User: The target is an HTH arsR-type domain-containing protein from the Terrabacteria group: MNAEVCTTTSIHKEKVASFKNNLKDKDLSTLLVLGKCFSDSSRIKIFYALETYKEMCVCDLAAILNASIATTSHHLRFLKKNGMAKSRQDGKVVYYSLANEEILSAVQYFLKLSENSSMKI

The starting design is a 64-residue minibinder: QLNIEIESAGDFREIYRDVRVTFEWNRDRGRPAAARDLASFMRFLRVLNRQGRERADAAGRPFP

Predicted complex (target, then binder):
């Protein structure tokens, strides 16, 4: 019974309740997936390359990563299935690019944040 | 060493395609081709695909 009454609370109850309701409307699962897409050094290198050159073949991306084609393709597939990248096959070459202009903009902002000293952790 | 996860049939198909296409591209240009290494790797991918399908089945998830 003692902890049931918080007579000295300075908690802003309406602000807290309002924010808890606001959180119910947030799509946290999509944000977590986006975070996972950005939380790998190989995928960050892929983002730099595709932001710079717009479209690259798997072979060149693998060279940039110093990784096997299979490992590189795994990263690209992960990005593609999560809406970050797309691919096209042109004969015996597979090209990858960022999925659309919104994703390009998001990648550009993400990479730009690393150059802002206020974001150093 | 290999951080490859196969969680759907699509994962297998696209990784397999990328590897095969790239290997054929290098072969056509006279680059050294490790056909033994490719065949071994393709067998490895098939093992990962089977394991991924088994995990999906155990969890009641589709394997699209």

Where do they meet?

Advisor: The binder's first helix lies across target helix residues, including I69, A70, S73, H74, R77 and K80, and reaches the target's strand residues V93, V94 and Y96 and loop residue K92. The binder's opening loop runs past target H74, and its second helix touches target A70. All structures and outcomes here are computed predictions, not experimental measurements.

User: Each round makes one mutation in the running best, initially the starting design. What does T22I do?

Advisor: Computed binding goes down with T22I. Binder T22, in the first helix, rests against target C59 and I69. Isoleucine is bulkier and may crowd that spot, though the variant has no reliable placement on the target to confirm this.

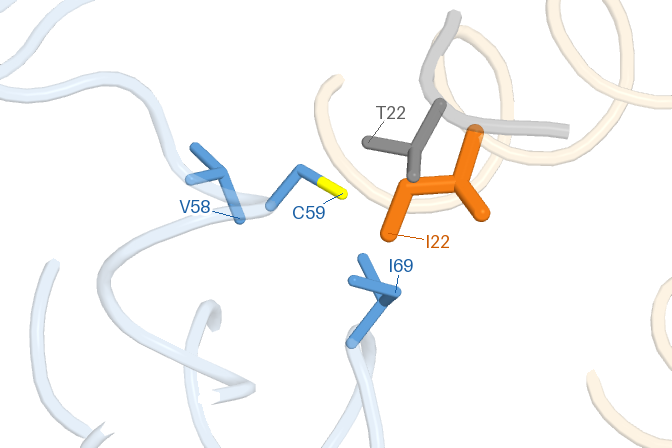
T22I overlaid on the earlier pose, with the old side chain gray, the new one orange and target V58, C59 and I69 blue. Only one of the repeated predictions is pictured each time, with dashes for its possible hydrogen bonds; the description keeps to bonds found in a majority of the models.

User: And D11N, in the same helix?

Advisor: D11N is expected to make a weaker binder. Binder D11 forms salt bridges with target R77 and K81. Asparagine has a similar shape but no charge, so losing those bridges is the likely cause. Its own contacts are uncertain.

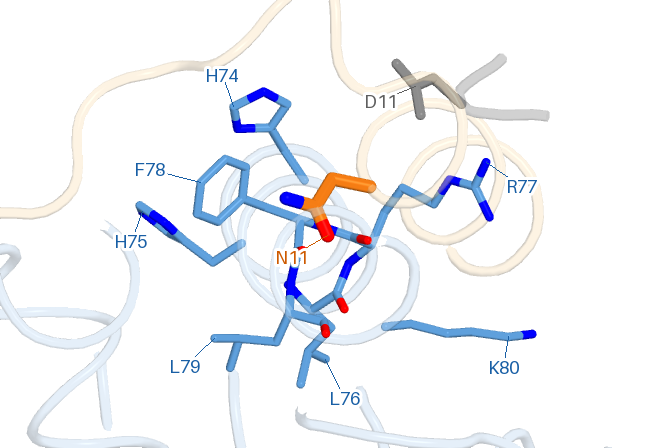
D11N overlaid on the earlier pose, near target H74, R77 and K80.

User: How does V19L fare?

Advisor: Predicted binding is reduced with V19L. Binder V19 sits against target A70, whose small side chain lets the helices approach closely. The longer leucine may not fit, although no dependable pose emerges to show a clash.

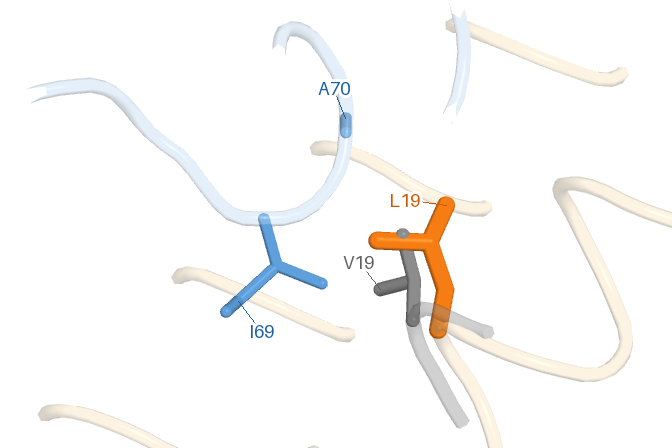
V19L superimposed on the earlier pose, beside target I69 and A70.

User: What about I4N, in the opening loop?

Advisor: I4N is predicted to destabilize the complex. Binder I4 lays a nonpolar side chain against target A70 and H74. Polar asparagine probably covers that surface less well, and the variant's position on the target is unclear.

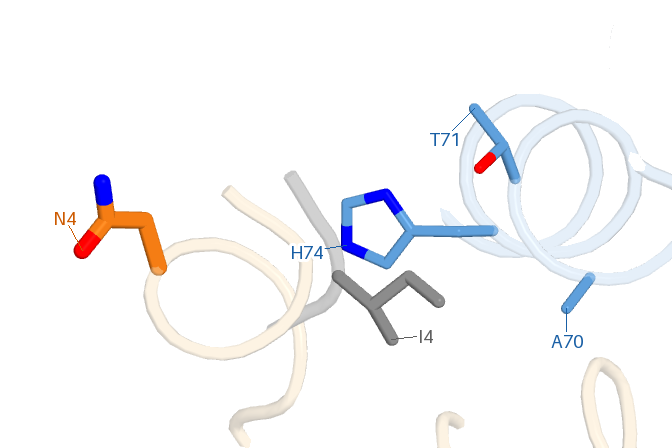
I4N placed on the earlier pose, with target A70, T71 and H74.

User: What happens with R17M?

Advisor: Computed binding goes down with R17M, so the starting design remains the running best. Binder R17 lies near the like charge of target K80, but it also touches target V94 and hydrogen-bonds to Y96. Methionine gives up the charge and the hydrogen-bond donors together. Its contacts are unresolved, but the result suggests that arginine contributes more than the repulsion costs.

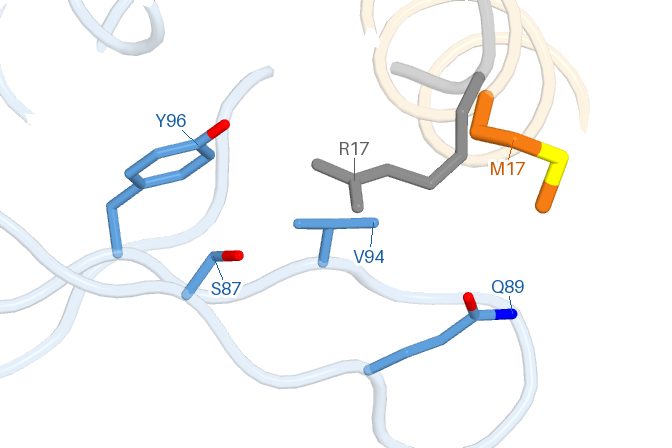
R17M with target S87, Q89, V94 and Y96.

User: Back at position 22, what does T22A give?

Advisor: Predicted binding is improved, and T22A enters the running best. Alanine keeps the contact with target I69 and drops the one with C59, while binder I15 gains a contact with target R77. Taken with T22I, this suggests that a small side chain here lets the helix settle better.

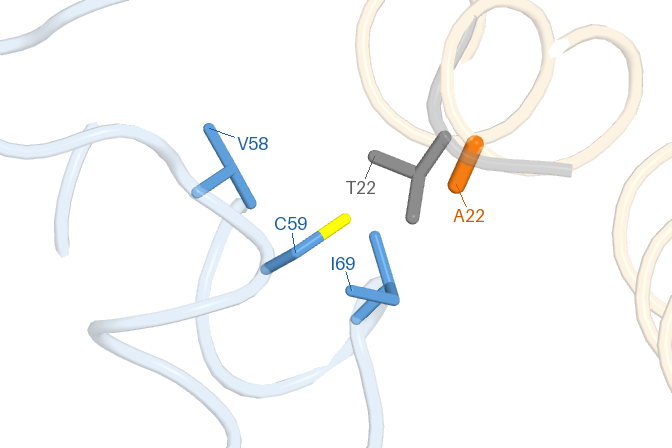
T22A beside target V58, C59 and I69.

User: With A22 in place, how does E14Q do?

Advisor: E14Q is expected to make a much weaker binder. Binder E14 lies against target R77 and K80 and forms salt bridges to both. Glutamine keeps the length without the charge, and the variant cannot be placed reliably, which points to the charge as the important feature.

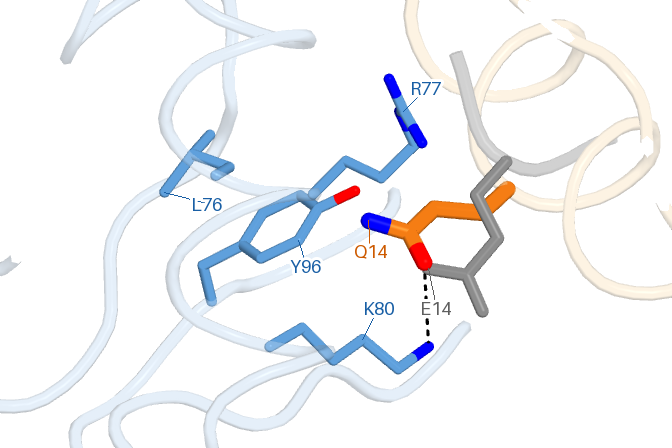
E14Q among target L76, R77, K80 and Y96.

User: And V21L?

Advisor: Predicted binding is essentially unchanged by V21L, so the running best keeps valine. Binder V21 touches target K92, V93 and V94, whereas leucine touches only K92, and binder D28 loses its salt bridge to that lysine. The contacts do not explain why these losses cost so little.

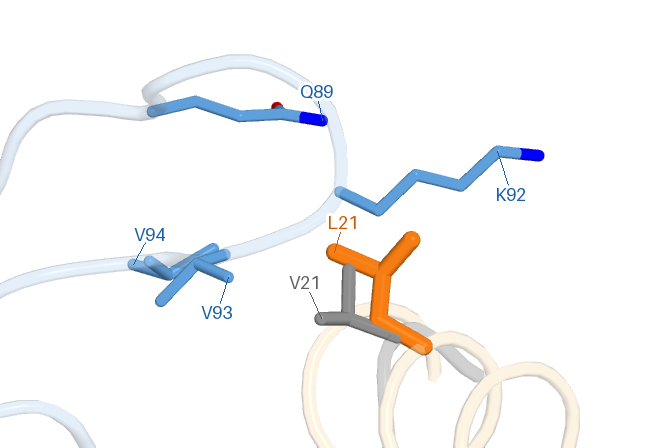
V21L with target Q89, K92, V93 and V94.

User: What does D18N do?

Advisor: Computed binding goes down sharply with D18N. Binder D18, midway along the first helix, hydrogen-bonds to target S73 and Y96. A neutral amide generally accepts such bonds from hydroxyls less strongly than a carboxylate, which may matter in this design. No trustworthy pose is available to check.

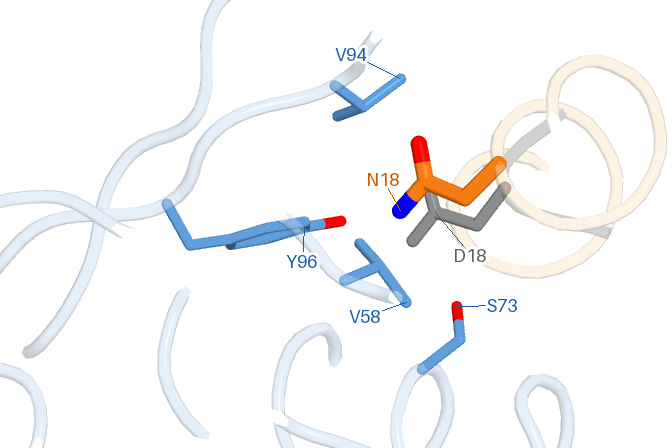
D18N overlaid on the earlier pose, with target V58, S73, V94 and Y96.

User: How about R27M?

Advisor: R27M is predicted to stabilize the complex, and it joins T22A in the running best. Binder R27 puts a positive charge near target K92. Methionine makes no lasting contact with the target, so the benefit probably comes from removing repulsion. Unlike binder R17, this arginine has no hydrogen bond with the target to lose.

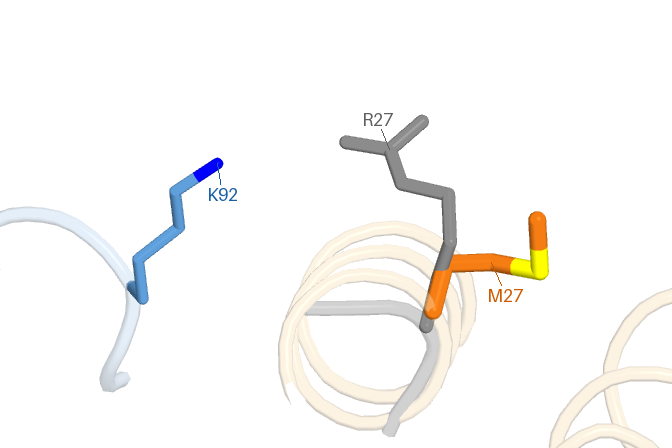
R27M and target K92.

User: What comes of E14R on that design?

Advisor: Predicted binding is greatly reduced by E14R. The glutamate that pairs with target R77 and K80 becomes a positive residue likely to repel them, and the bound arrangement is uncertain. Together with E14Q, this argues for a negative charge here.

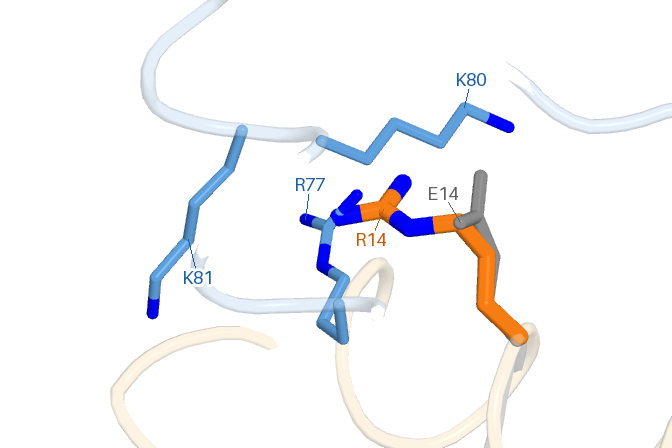
E14R superimposed on the earlier pose, near target R77, K80 and K81.

User: And R17L?

Advisor: R17L is expected to give a far weaker binder, with no clear position on the target. Leucine cannot reproduce the arginine's hydrogen bond to target Y96. Both nonpolar replacements lose ground, so this position seems to need more than a greasy contact with target V94.

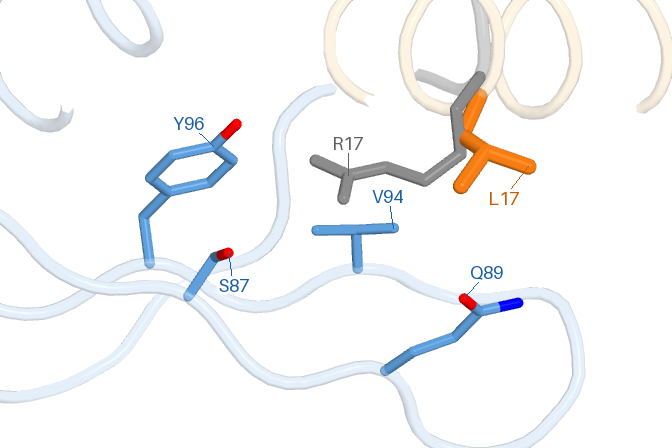
R17L beside target S87, Q89, V94 and Y96.

User: What is the result for D18Y?

Advisor: D18Y is predicted to destabilize the complex severely. The compact aspartate fits against target S73 and Y96, and a tyrosine ring is probably too large to preserve those hydrogen bonds. This is an inference, since the new contacts cannot be assigned.

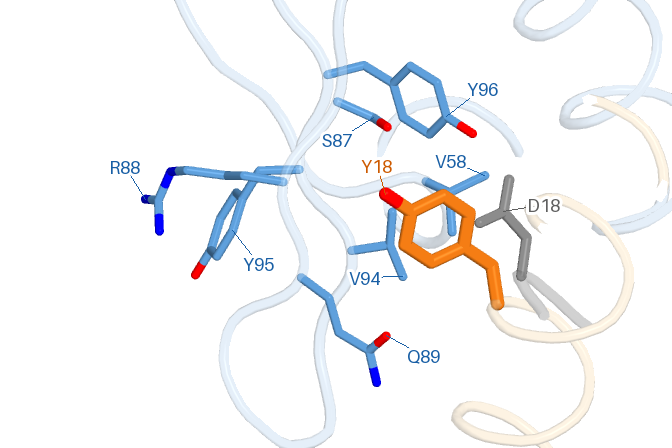
D18Y placed on the earlier pose, with target V58, S87, Q89, V94 and Y96.

User: What does S8R do in the binder's loop?

Advisor: Computed binding goes down steeply with S8R. Binder S8 only grazes target R77, so lost contact hardly accounts for it. The variant has no settled pose, but arginine would plausibly bring bulk and positive charge toward target R77 and K81, the partners of binder D11.

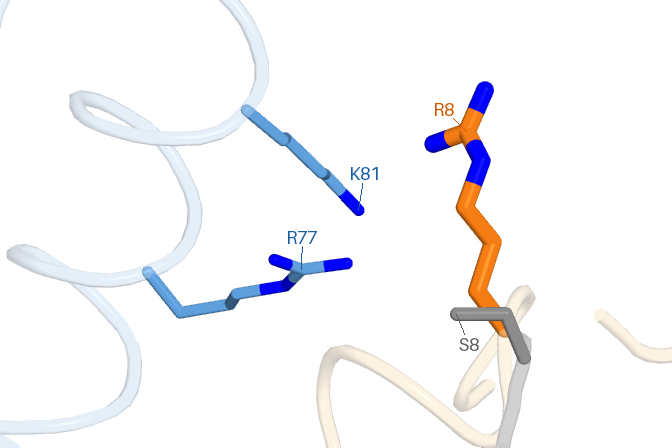
S8R overlaid on the earlier pose, near target R77 and K81.

User: How does V21Q compare with the running best?

Advisor: Predicted binding is much reduced with V21Q. Valine offers a nonpolar surface to target K92, V93 and V94. Glutamine may bury a polar amide there without a suitable partner, though where it ends up is unclear.

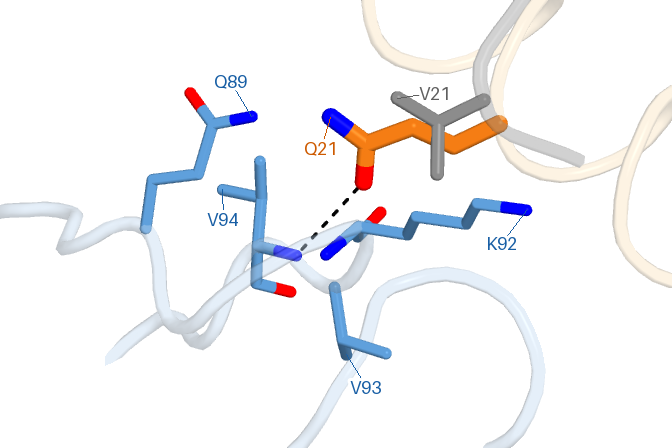
V21Q among target Q89, K92, V93 and V94.

User: And V21L, now with M27 present?

Advisor: This time V21L is expected to make a much stronger binder, and it is carried forward. Leucine trades valine's contacts with target V93 and V94 for one with Q89, while staying against K92. Only R27M separates this variant from the earlier leucine one, so the mutations appear to interact. Perhaps removing the repulsion near target K92 lets leucine settle against that loop.

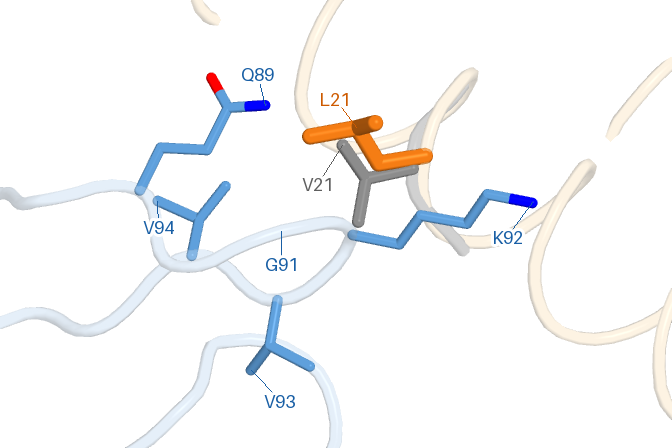
V21L with target Q89, G91, K92, V93 and V94.

User: What about F41Q, in the second helix?

Advisor: Computed binding goes up with F41Q, which joins the running best. Binder F41 leans on target S68 and A70. Glutamine still touches A70 and adds hydrogen bonds to the target backbone at I69 and A70. Binder W25 also gains contact with target K92, and binder L45 with target A70. Backbone groups at the start of a helix often lack partners, which may explain why an amide suits this spot.

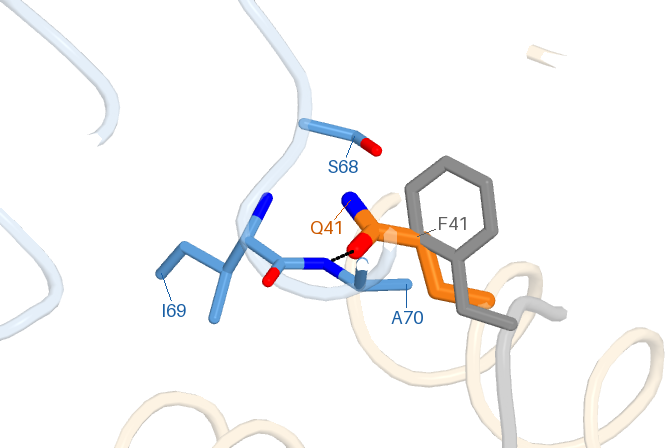
F41Q beside target S68, I69 and A70.

User: What does D18N do in this background?

Advisor: Predicted binding is about unchanged with D18N, and the running best keeps aspartate. Asparagine retains the hydrogen bonds to target S73 and Y96 and touches V58. Binder R17 gains contact with target V94 and is no longer close to target K80. With R27M, V21L and F41Q added since the earlier D18N round, the interface may be secure enough to do without this charge, though no single mutation can be credited.

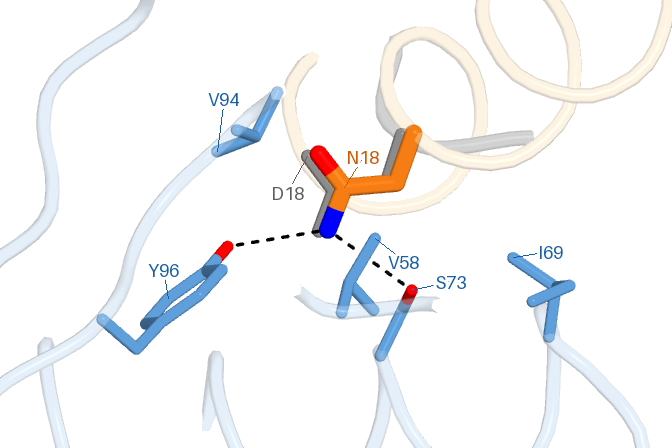
D18N with target V58, I69, S73, V94 and Y96.

User: And D11N on the same design?

Advisor: D11N is again predicted to destabilize the complex and is not kept. The salt bridges to target R77 and K81 give way to a faint contact with R77. Binder N3 also loses its backbone hydrogen bond to target H74, and binder I15 its contact with target R77, suggesting that the bridges help hold neighboring contacts in place.

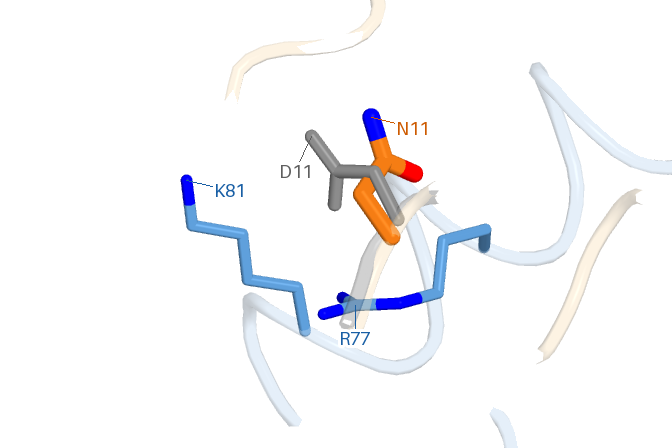
D11N near target R77 and K81.

User: Which design ranks highest overall?

Advisor: The one carrying V21L, T22A, R27M and F41Q, which is expected to be a much stronger binder than the start: QLNIEIESAGDFREIYRDVRLAFEWNMDRGRPAAARDLASQMRFLRVLNRQGRERADAAGRPFP

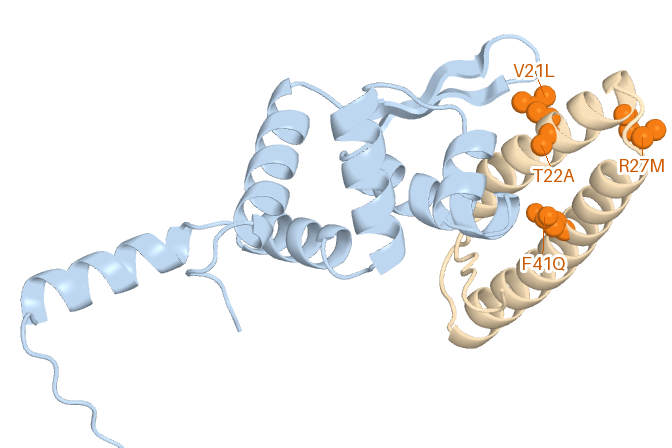
The whole complex, with the target pale blue, the binder pale orange and the side chains that differ from the start as orange spheres.

User: What does this target want from a binder?

Advisor: The predictions favor acidic residues at binder positions 11 and 14, facing target R77, K80 and K81. They favor arginine at 17 to hydrogen-bond with target Y96, and a compact partner for target S73 and Y96 at 18. Aspartate is the safer choice there, since asparagine matches it only in the highest-ranked background.

The preferred nonpolar contacts depend on size: isoleucine at binder position 4 by target A70 and H74, valine at 19 and alanine at 22 by target I69, and leucine at 21 by target Q89 and K92, provided 27 is the neutral methionine. At binder position 41, glutamine is favored as a partner for the target backbone.

In the binder, the predictions argue against positive charge at 8, 14 or 27, neutral amides at 11 or 14, extra bulk at 18, 19 or 22, polar replacements at 4 or 21, and nonpolar ones at 17.